# Nanobody design against archaeal ribosomal protein eL31

The target is eL31, a protein of the large ribosomal subunit in Archaea.

Target sequence: MSEKSEEKIVLEREYTIPLRKVYFLQRTKRAPRAIRLIRKFIQRHLKVKEVKIDEKLNEYIWSRGIEKPPRRVRVRVVKTEDNIAKVTLASEEKR

Starting nanobody (VHH) sequence: EVQLVESGGGVVQPGGSLRLSCAASGFTLRVAAVYWYRQAAGIERELIARIYTEDNIEYVDSVKGRFTISRDNSENTMYLQMNSLRAEDTGLYYCAARRVRRGSVSVSEYWGQGTLVTVSS

The site comprises the target's highly charged N-terminal loop (Glu3 to Ile9), the following strand (Val10 to Arg13), and a surface that includes Lys52, Asp54, Arg76, Val78, Lys86 and Thr88. Numbering is sequential along each chain and follows no antibody scheme.

All structures and binding outcomes here are computed predictions, not assay results. Each candidate makes one or more swaps in the parent, the best design so far, and is compared with it.

## 1. S104Q/V107M

As for S104Q/V107M, the nanobody is predicted to end up binding far worse. In the parent's CDR3, Ser104 hydrogen-bonds through its backbone to target Lys86, and Val107 rests against target Val78. Longer side chains may fit poorly here, but the candidate has no reliable pose, and neither swap can be blamed alone.

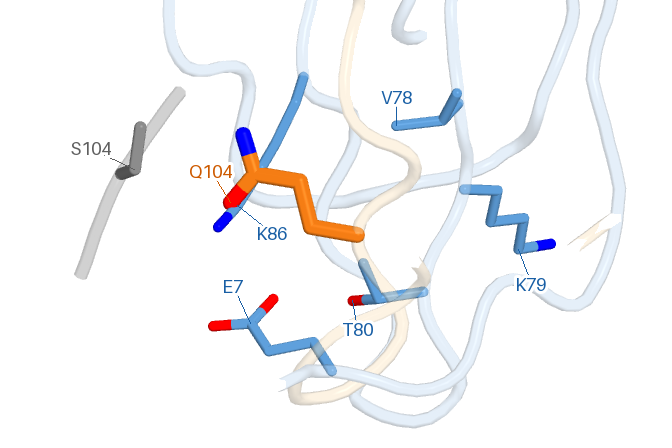
S104Q overlaid on the parent's pose, with the old side chain gray, the new one orange, and target residues including Glu7, Thr80 and Lys86 blue. Only one of the repeated predictions is pictured each time, with dashes for its possible hydrogen bonds; the text counts only contacts that most of the models share.

## 2. Y52M/R102N

There is reason to expect that Y52M/R102N weakens binding. The parent's Tyr52, in CDR2, lies along target Ile9 to Glu12 and hydrogen-bonds to Glu12, while its Arg102, in CDR3, holds the target backbone from Lys4 to Glu6. The candidate cannot be placed with confidence. Losing the ring, the arginine's reach or both may be responsible.

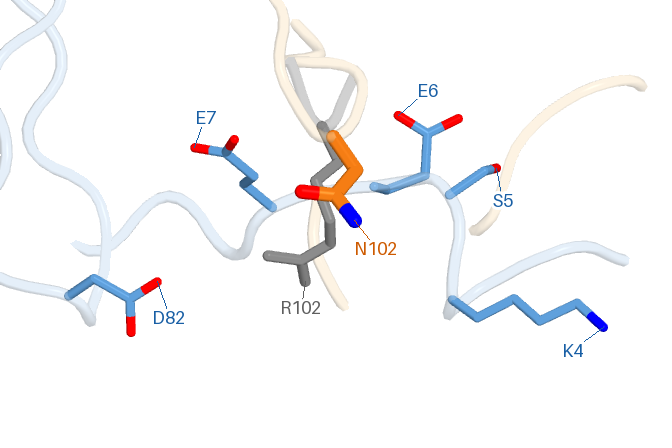
R102N beside target Lys4, Ser5, Glu6 and Glu7.

## 3. F27Y

Should F27Y be made, recognition of the target is expected to stay about the same. Phe27 in CDR1 only grazes target Glu6, and tyrosine is similarly peripheral to target Met1 and Glu6. The added hydroxyl appears to find no partner, and the parent stays.

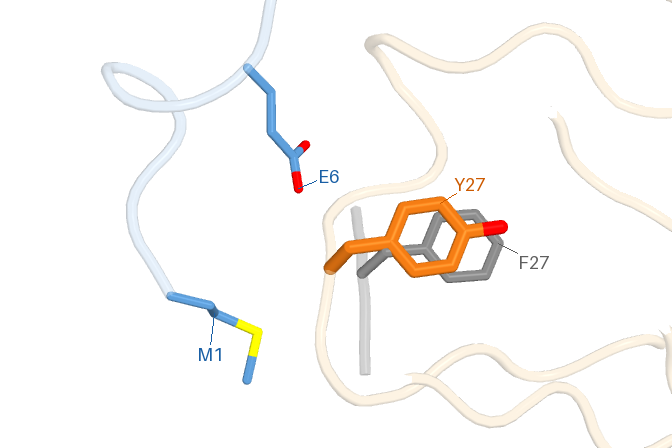
F27Y with target Met1 and Glu6.

## 4. V100Y

With V100Y, the nanobody ends up with worse predicted binding. Val100 in CDR3 pairs its backbone with that of target Glu7 and nestles against target Ile9 and Lys86. No dependable pose emerges for the tyrosine candidate, so it is only an inference that the ring is too bulky for this space.

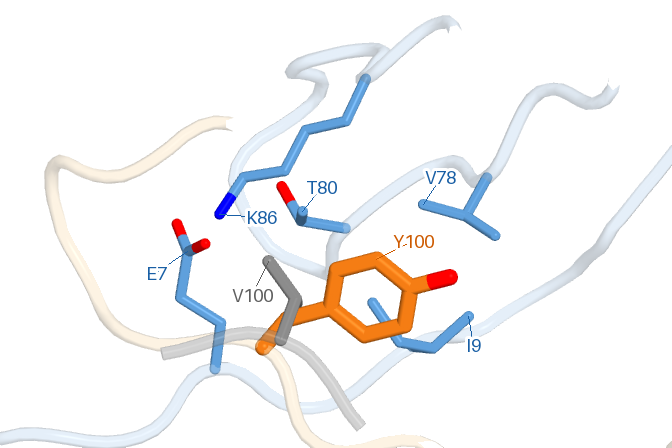
V100Y among target Glu7, Ile9, Val78 and Lys86.

## 5. R99P

There is reason to expect that R99P makes binding far weaker. Arg99 in CDR3 forms a salt bridge with target Glu6. Proline removes the charge and restricts the backbone right beside the nanobody's Val100. Either effect could matter, though the modelled complex is too uncertain to tell.

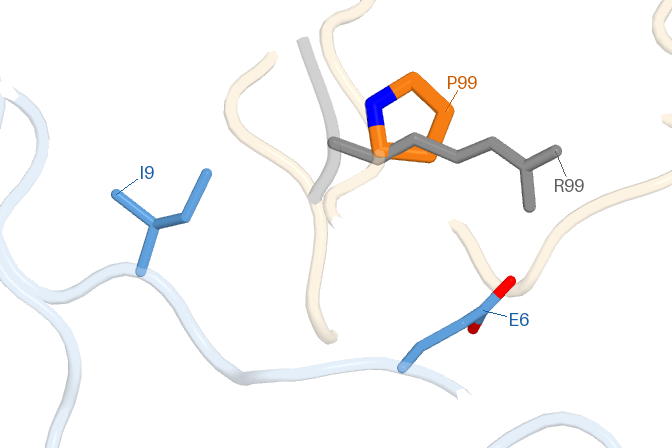
R99P near target Glu6 and Ile9.

## 6. R30S

Should R30S be made, predicted recognition continues essentially unaltered. Arg30 in CDR1 forms a salt bridge with target Glu3 but also sits near the positive target Lys8. Serine merely brushes that lysine. Giving up an attraction and a repulsion together may roughly cancel out, and the swap is not kept.

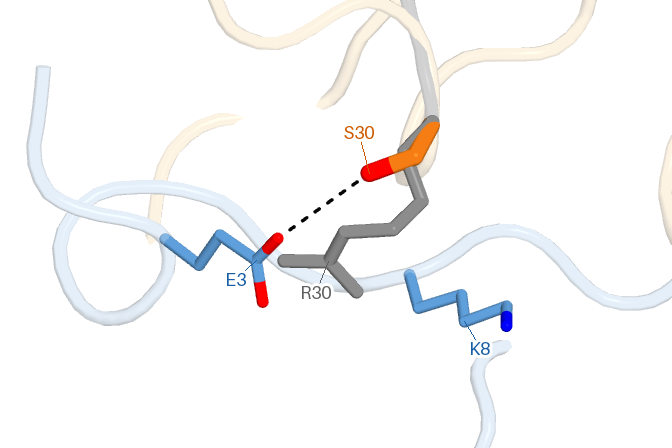
R30S with target Glu3 and Lys8.

## 7. V31T/Y52F

As for V31T/Y52F, the nanobody is predicted to bind better. In CDR1, Thr31 retains valine's packing against target Glu6 and Lys8 and its backbone hydrogen bond with target Ile9. In CDR2, Phe52 still covers target Val10 to Glu12, but loses the Ile9 contact and the hydrogen bond to Glu12.

Meanwhile, the nanobody's Arg50 gains a salt bridge with target Glu12, and its Val105 leaves target Lys86. Removing the hydroxyl may open the glutamate to a charged partner, although neither swap is tested alone. Both carry forward.

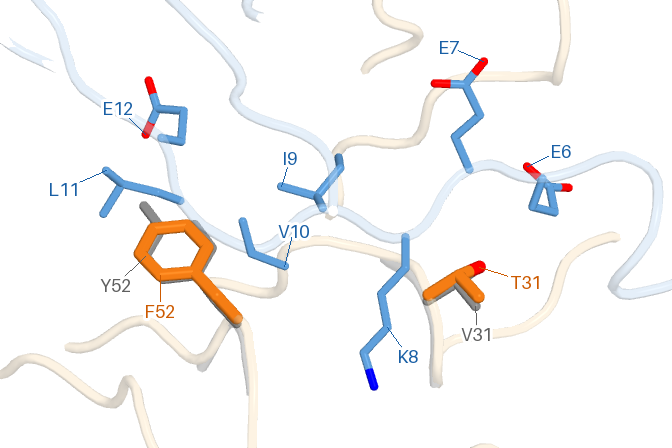
V31T/Y52F along target Glu6 to Glu12.

## 8. F27L

F27L can be expected to make binding neither appreciably stronger nor weaker. The parent's Phe27 skims target Met1 and Glu6, whereas leucine makes no lasting contact. Together with the tyrosine result, this suggests that the position contributes little to the interface. Phenylalanine stays.

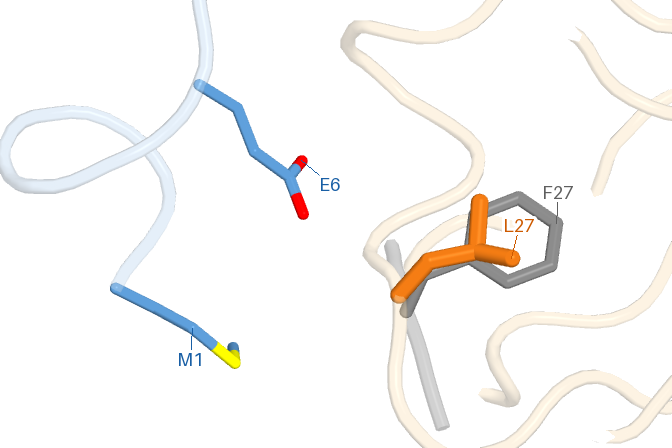
F27L near target Met1 and Glu6.

## 9. R99H

Should R99H be made, recognition is predicted to deteriorate. The salt bridge to target Glu6 disappears, and histidine scarcely reaches target Glu6 or Ile9. The nanobody's Thr28 gains a backbone hydrogen bond to that glutamate, apparently too little to compensate. Histidine, shorter and mostly neutral, probably lacks the reach and charge this position needs.

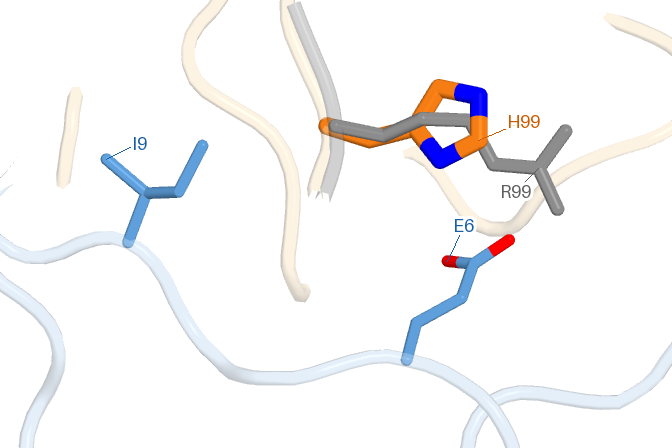
R99H beside target Glu6 and Ile9.

## 10. T31I

With T31I, modelled binding ends up about as good as before. Isoleucine preserves threonine's contacts with target Glu6, Lys8 and Ile9 and also reaches target Glu3, while the backbone of nanobody Arg101 gains a hydrogen bond to target Lys86. These additions bring no clear benefit, so the parent keeps Thr31.

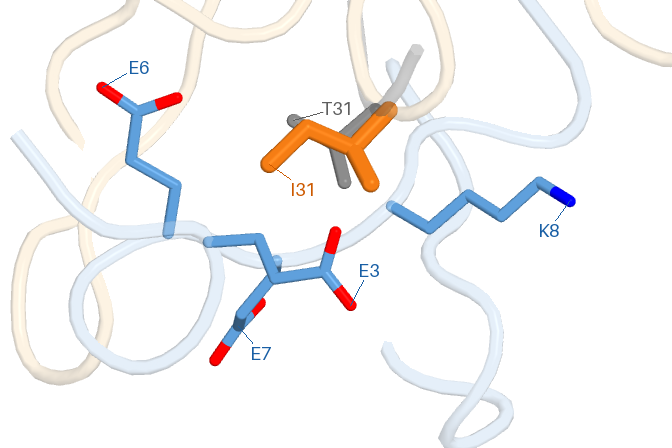
T31I with target Glu3, Glu6, Glu7 and Lys8.

## 11. R30S/F52W

There is reason to expect weaker binding from R30S/F52W. Tryptophan covers target Val10 to Glu12 as phenylalanine does, but nanobody Arg50 loses its salt bridge to Glu12. In CDR1, both position 30 and Thr28 let go of target Glu3. Since R30S alone is neutral in an earlier parent, suspicion falls on the larger ring, which may displace Arg50.

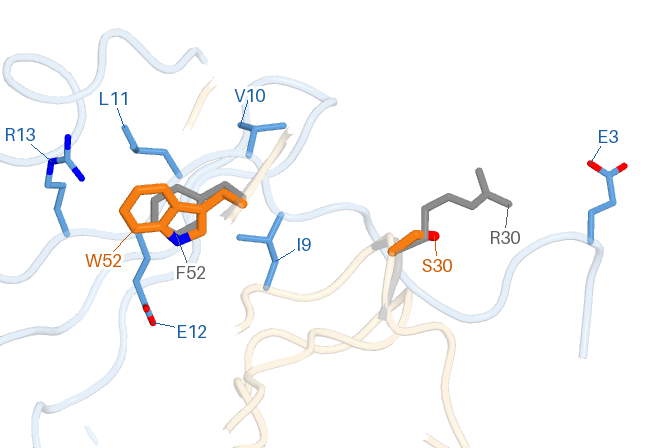
R30S/F52W with target Glu3 and Ile9 to Arg13.

## 12. V105P

Should V105P be made, recognition is predicted to improve. Val105 in CDR3 lies against target Lys52 and Asp54, which proline touches only lightly. Nanobody Ser106 and Val107 also lose their respective contacts with target Asp54 and Val78.

In return, nanobody Phe52 reaches target Ile9, the Arg101 backbone bonds to target Lys86, and Arg102 trades a hydrogen bond to the target Glu6 backbone for a salt bridge with target Glu7. These mixed changes do not clearly explain the gain; proline may stiffen CDR3 in a useful shape. This candidate becomes the parent.

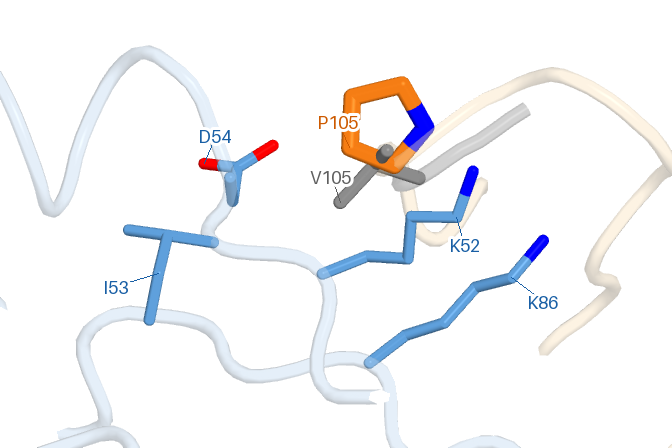
V105P beside target Lys52, Ile53, Asp54 and Lys86.

## 13. R30H/R98Y

As for R30H/R98Y, computed binding ends up worse. Arg98 in CDR3 forms salt bridges with target Glu12 and Glu93, despite lying against target Arg76. Tyrosine still contacts Glu12 and hydrogen-bonds to Arg76, but carries no charge. The nanobody's His30 likewise forfeits the bridge to target Glu3. Lost charge pairing is a plausible cause, perhaps mostly at position 98, given that position 30 tolerates serine.

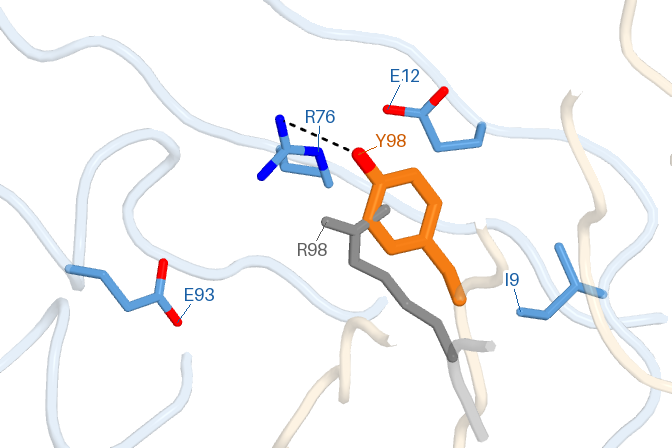
R98Y among target Glu12, Arg76 and Glu93.

## 14. V107G

V107G is expected to weaken binding. In this parent, Val107 sits against target Thr88, and glycine has no side chain to maintain that contact. Nanobody Arg102 also loses salt bridges with target Glu7 and Asp82. Reduced packing and a more flexible CDR3 may both contribute.

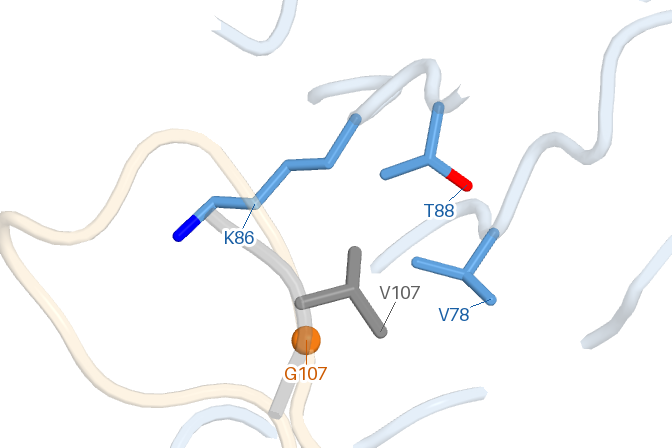
V107G near target Val78, Lys86 and Thr88.

## 15. R50Y/T53Y

Should R50Y/T53Y be made, modelled recognition deteriorates. In CDR2, Tyr50 makes no stable contact, whereas arginine pairs with target Glu12. Tyr53 exchanges threonine's contact with target Val10 for packing against target Lys8 and Glu81 and a backbone hydrogen bond with Ile9. Nanobody Glu54 also comes close to the like-charged Glu81. Poorer electrostatics may outweigh the new packing, but the swaps cannot be separated.

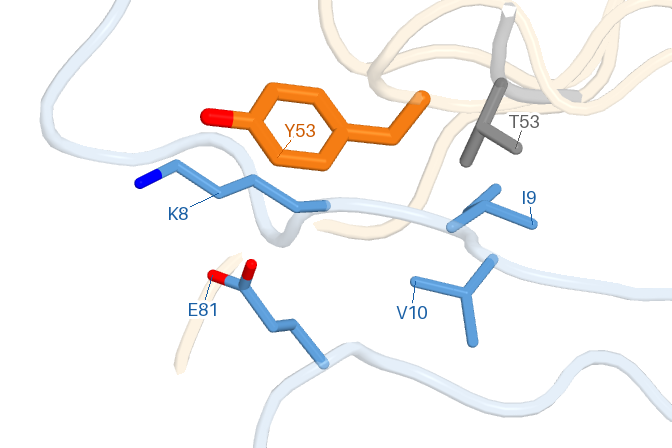
T53Y with target Lys8, Ile9, Val10 and Glu81.

## 16. R50K/R99F

With R50K/R99F, the nanobody is predicted to end up binding worse. Its Lys50 preserves the salt bridge to target Glu12, but Phe99 loses the one to target Glu6 and makes only glancing contact. Nanobody Arg101 takes over that glutamate, while CDR1 loses contacts with target Glu3. The result fits a need for arginine at position 99, although the lysine may share the cost.

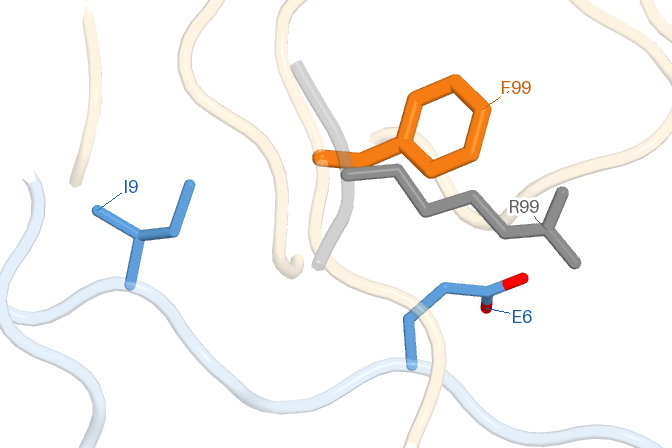
R99F next to target Glu6 and Ile9.

## 17. V107I

There is reason to expect that V107I strengthens binding. Isoleucine keeps valine's contact with target Thr88 and extends to target Val78 and Lys86. Nanobody Pro105 settles against target Asp54, although Arg102 loses its bridges to target Glu7 and Asp82. A slightly larger branched side chain probably fills this patch better, where even the lysine offers a nonpolar stem. The swap carries forward.

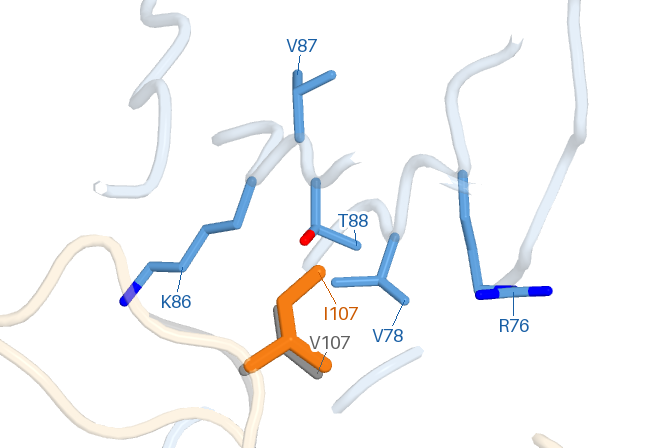
V107I with target Val78, Lys86 and Thr88.

## 18. R98V

Should R98V be made, recognition is expected to suffer. Valine loses the salt bridge to target Glu12 and hardly reaches target Ile9, Arg76 or Val78. The repulsion from Arg76 disappears, and nanobody Glu109 now pairs with that residue. Even so, arginine's packing and its bridge appear to be worth more.

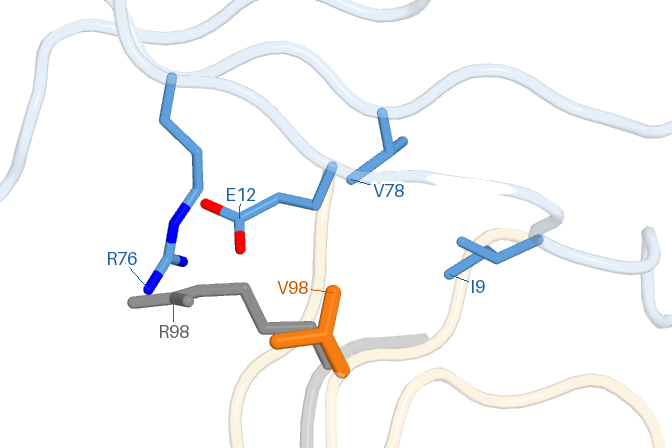
R98V among target Ile9, Glu12, Arg76 and Val78.

## 19. V100I

As for V100I, predicted binding ends up far worse. Isoleucine retains valine's contacts with target Glu7, Ile9 and Lys86 and adds target Val78. Nearby, nanobody Arg101 loses its backbone hydrogen bond to target Lys86, and Pro105 leaves target Lys52. Extra bulk may shift CDR3, consistent with the tyrosine result, but the contacts do not explain so large a drop.

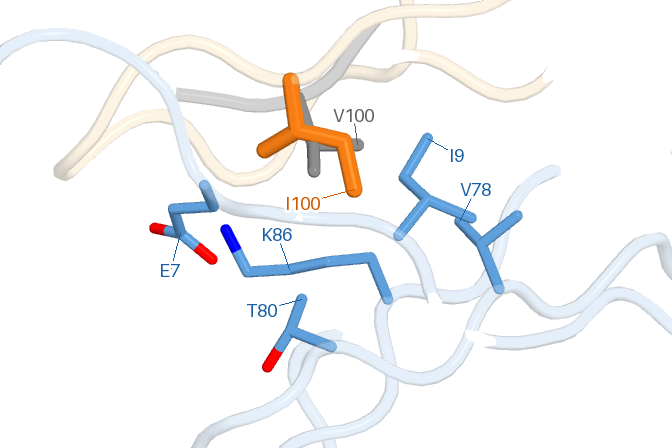
V100I among target Glu7, Ile9, Val78 and Lys86.

## The final design and what the target wants

The best design is candidate 17, which carries V31T/Y52F/V105P/V107I and is predicted to bind far better than the starting nanobody, with a confidently modelled interface.

Final sequence: EVQLVESGGGVVQPGGSLRLSCAASGFTLRTAAVYWYRQAAGIERELIARIFTEDNIEYVDSVKGRFTISRDNSENTMYLQMNSLRAEDTGLYYCAARRVRRGSPSISEYWGQGTLVTVSS

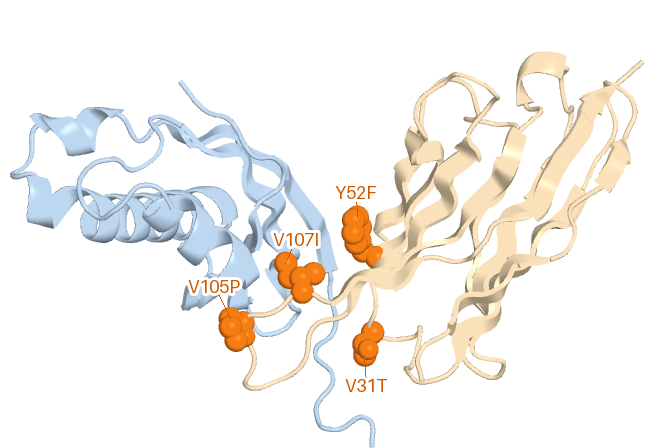
The final complex, with the target pale blue, the nanobody pale orange, and side chains that differ from the start as orange spheres.

The predictions favor a binder that holds the target's N-terminal segment backbone to backbone, through nanobody positions 31, 100 and 102, and meets its glutamates with positive charge. The clearest cases are nanobody Arg98 at target Glu12 and Arg99 at target Glu6. Nanobody Arg50 also pairs with Glu12, though its importance rests only on combined swaps.

For packing, the predictions favor closely sized side chains on the nanobody: valine at 100, isoleucine at 107, and phenylalanine at 52 together with threonine at 31. They also favor proline at 105, possibly for loop shape. Positions 27, 30 and 31 tolerate the single swaps tried.

They disfavor removing the charge at 98 or 99, placing proline at 99, stripping the side chain from 107, and enlarging Val100 by even one carbon.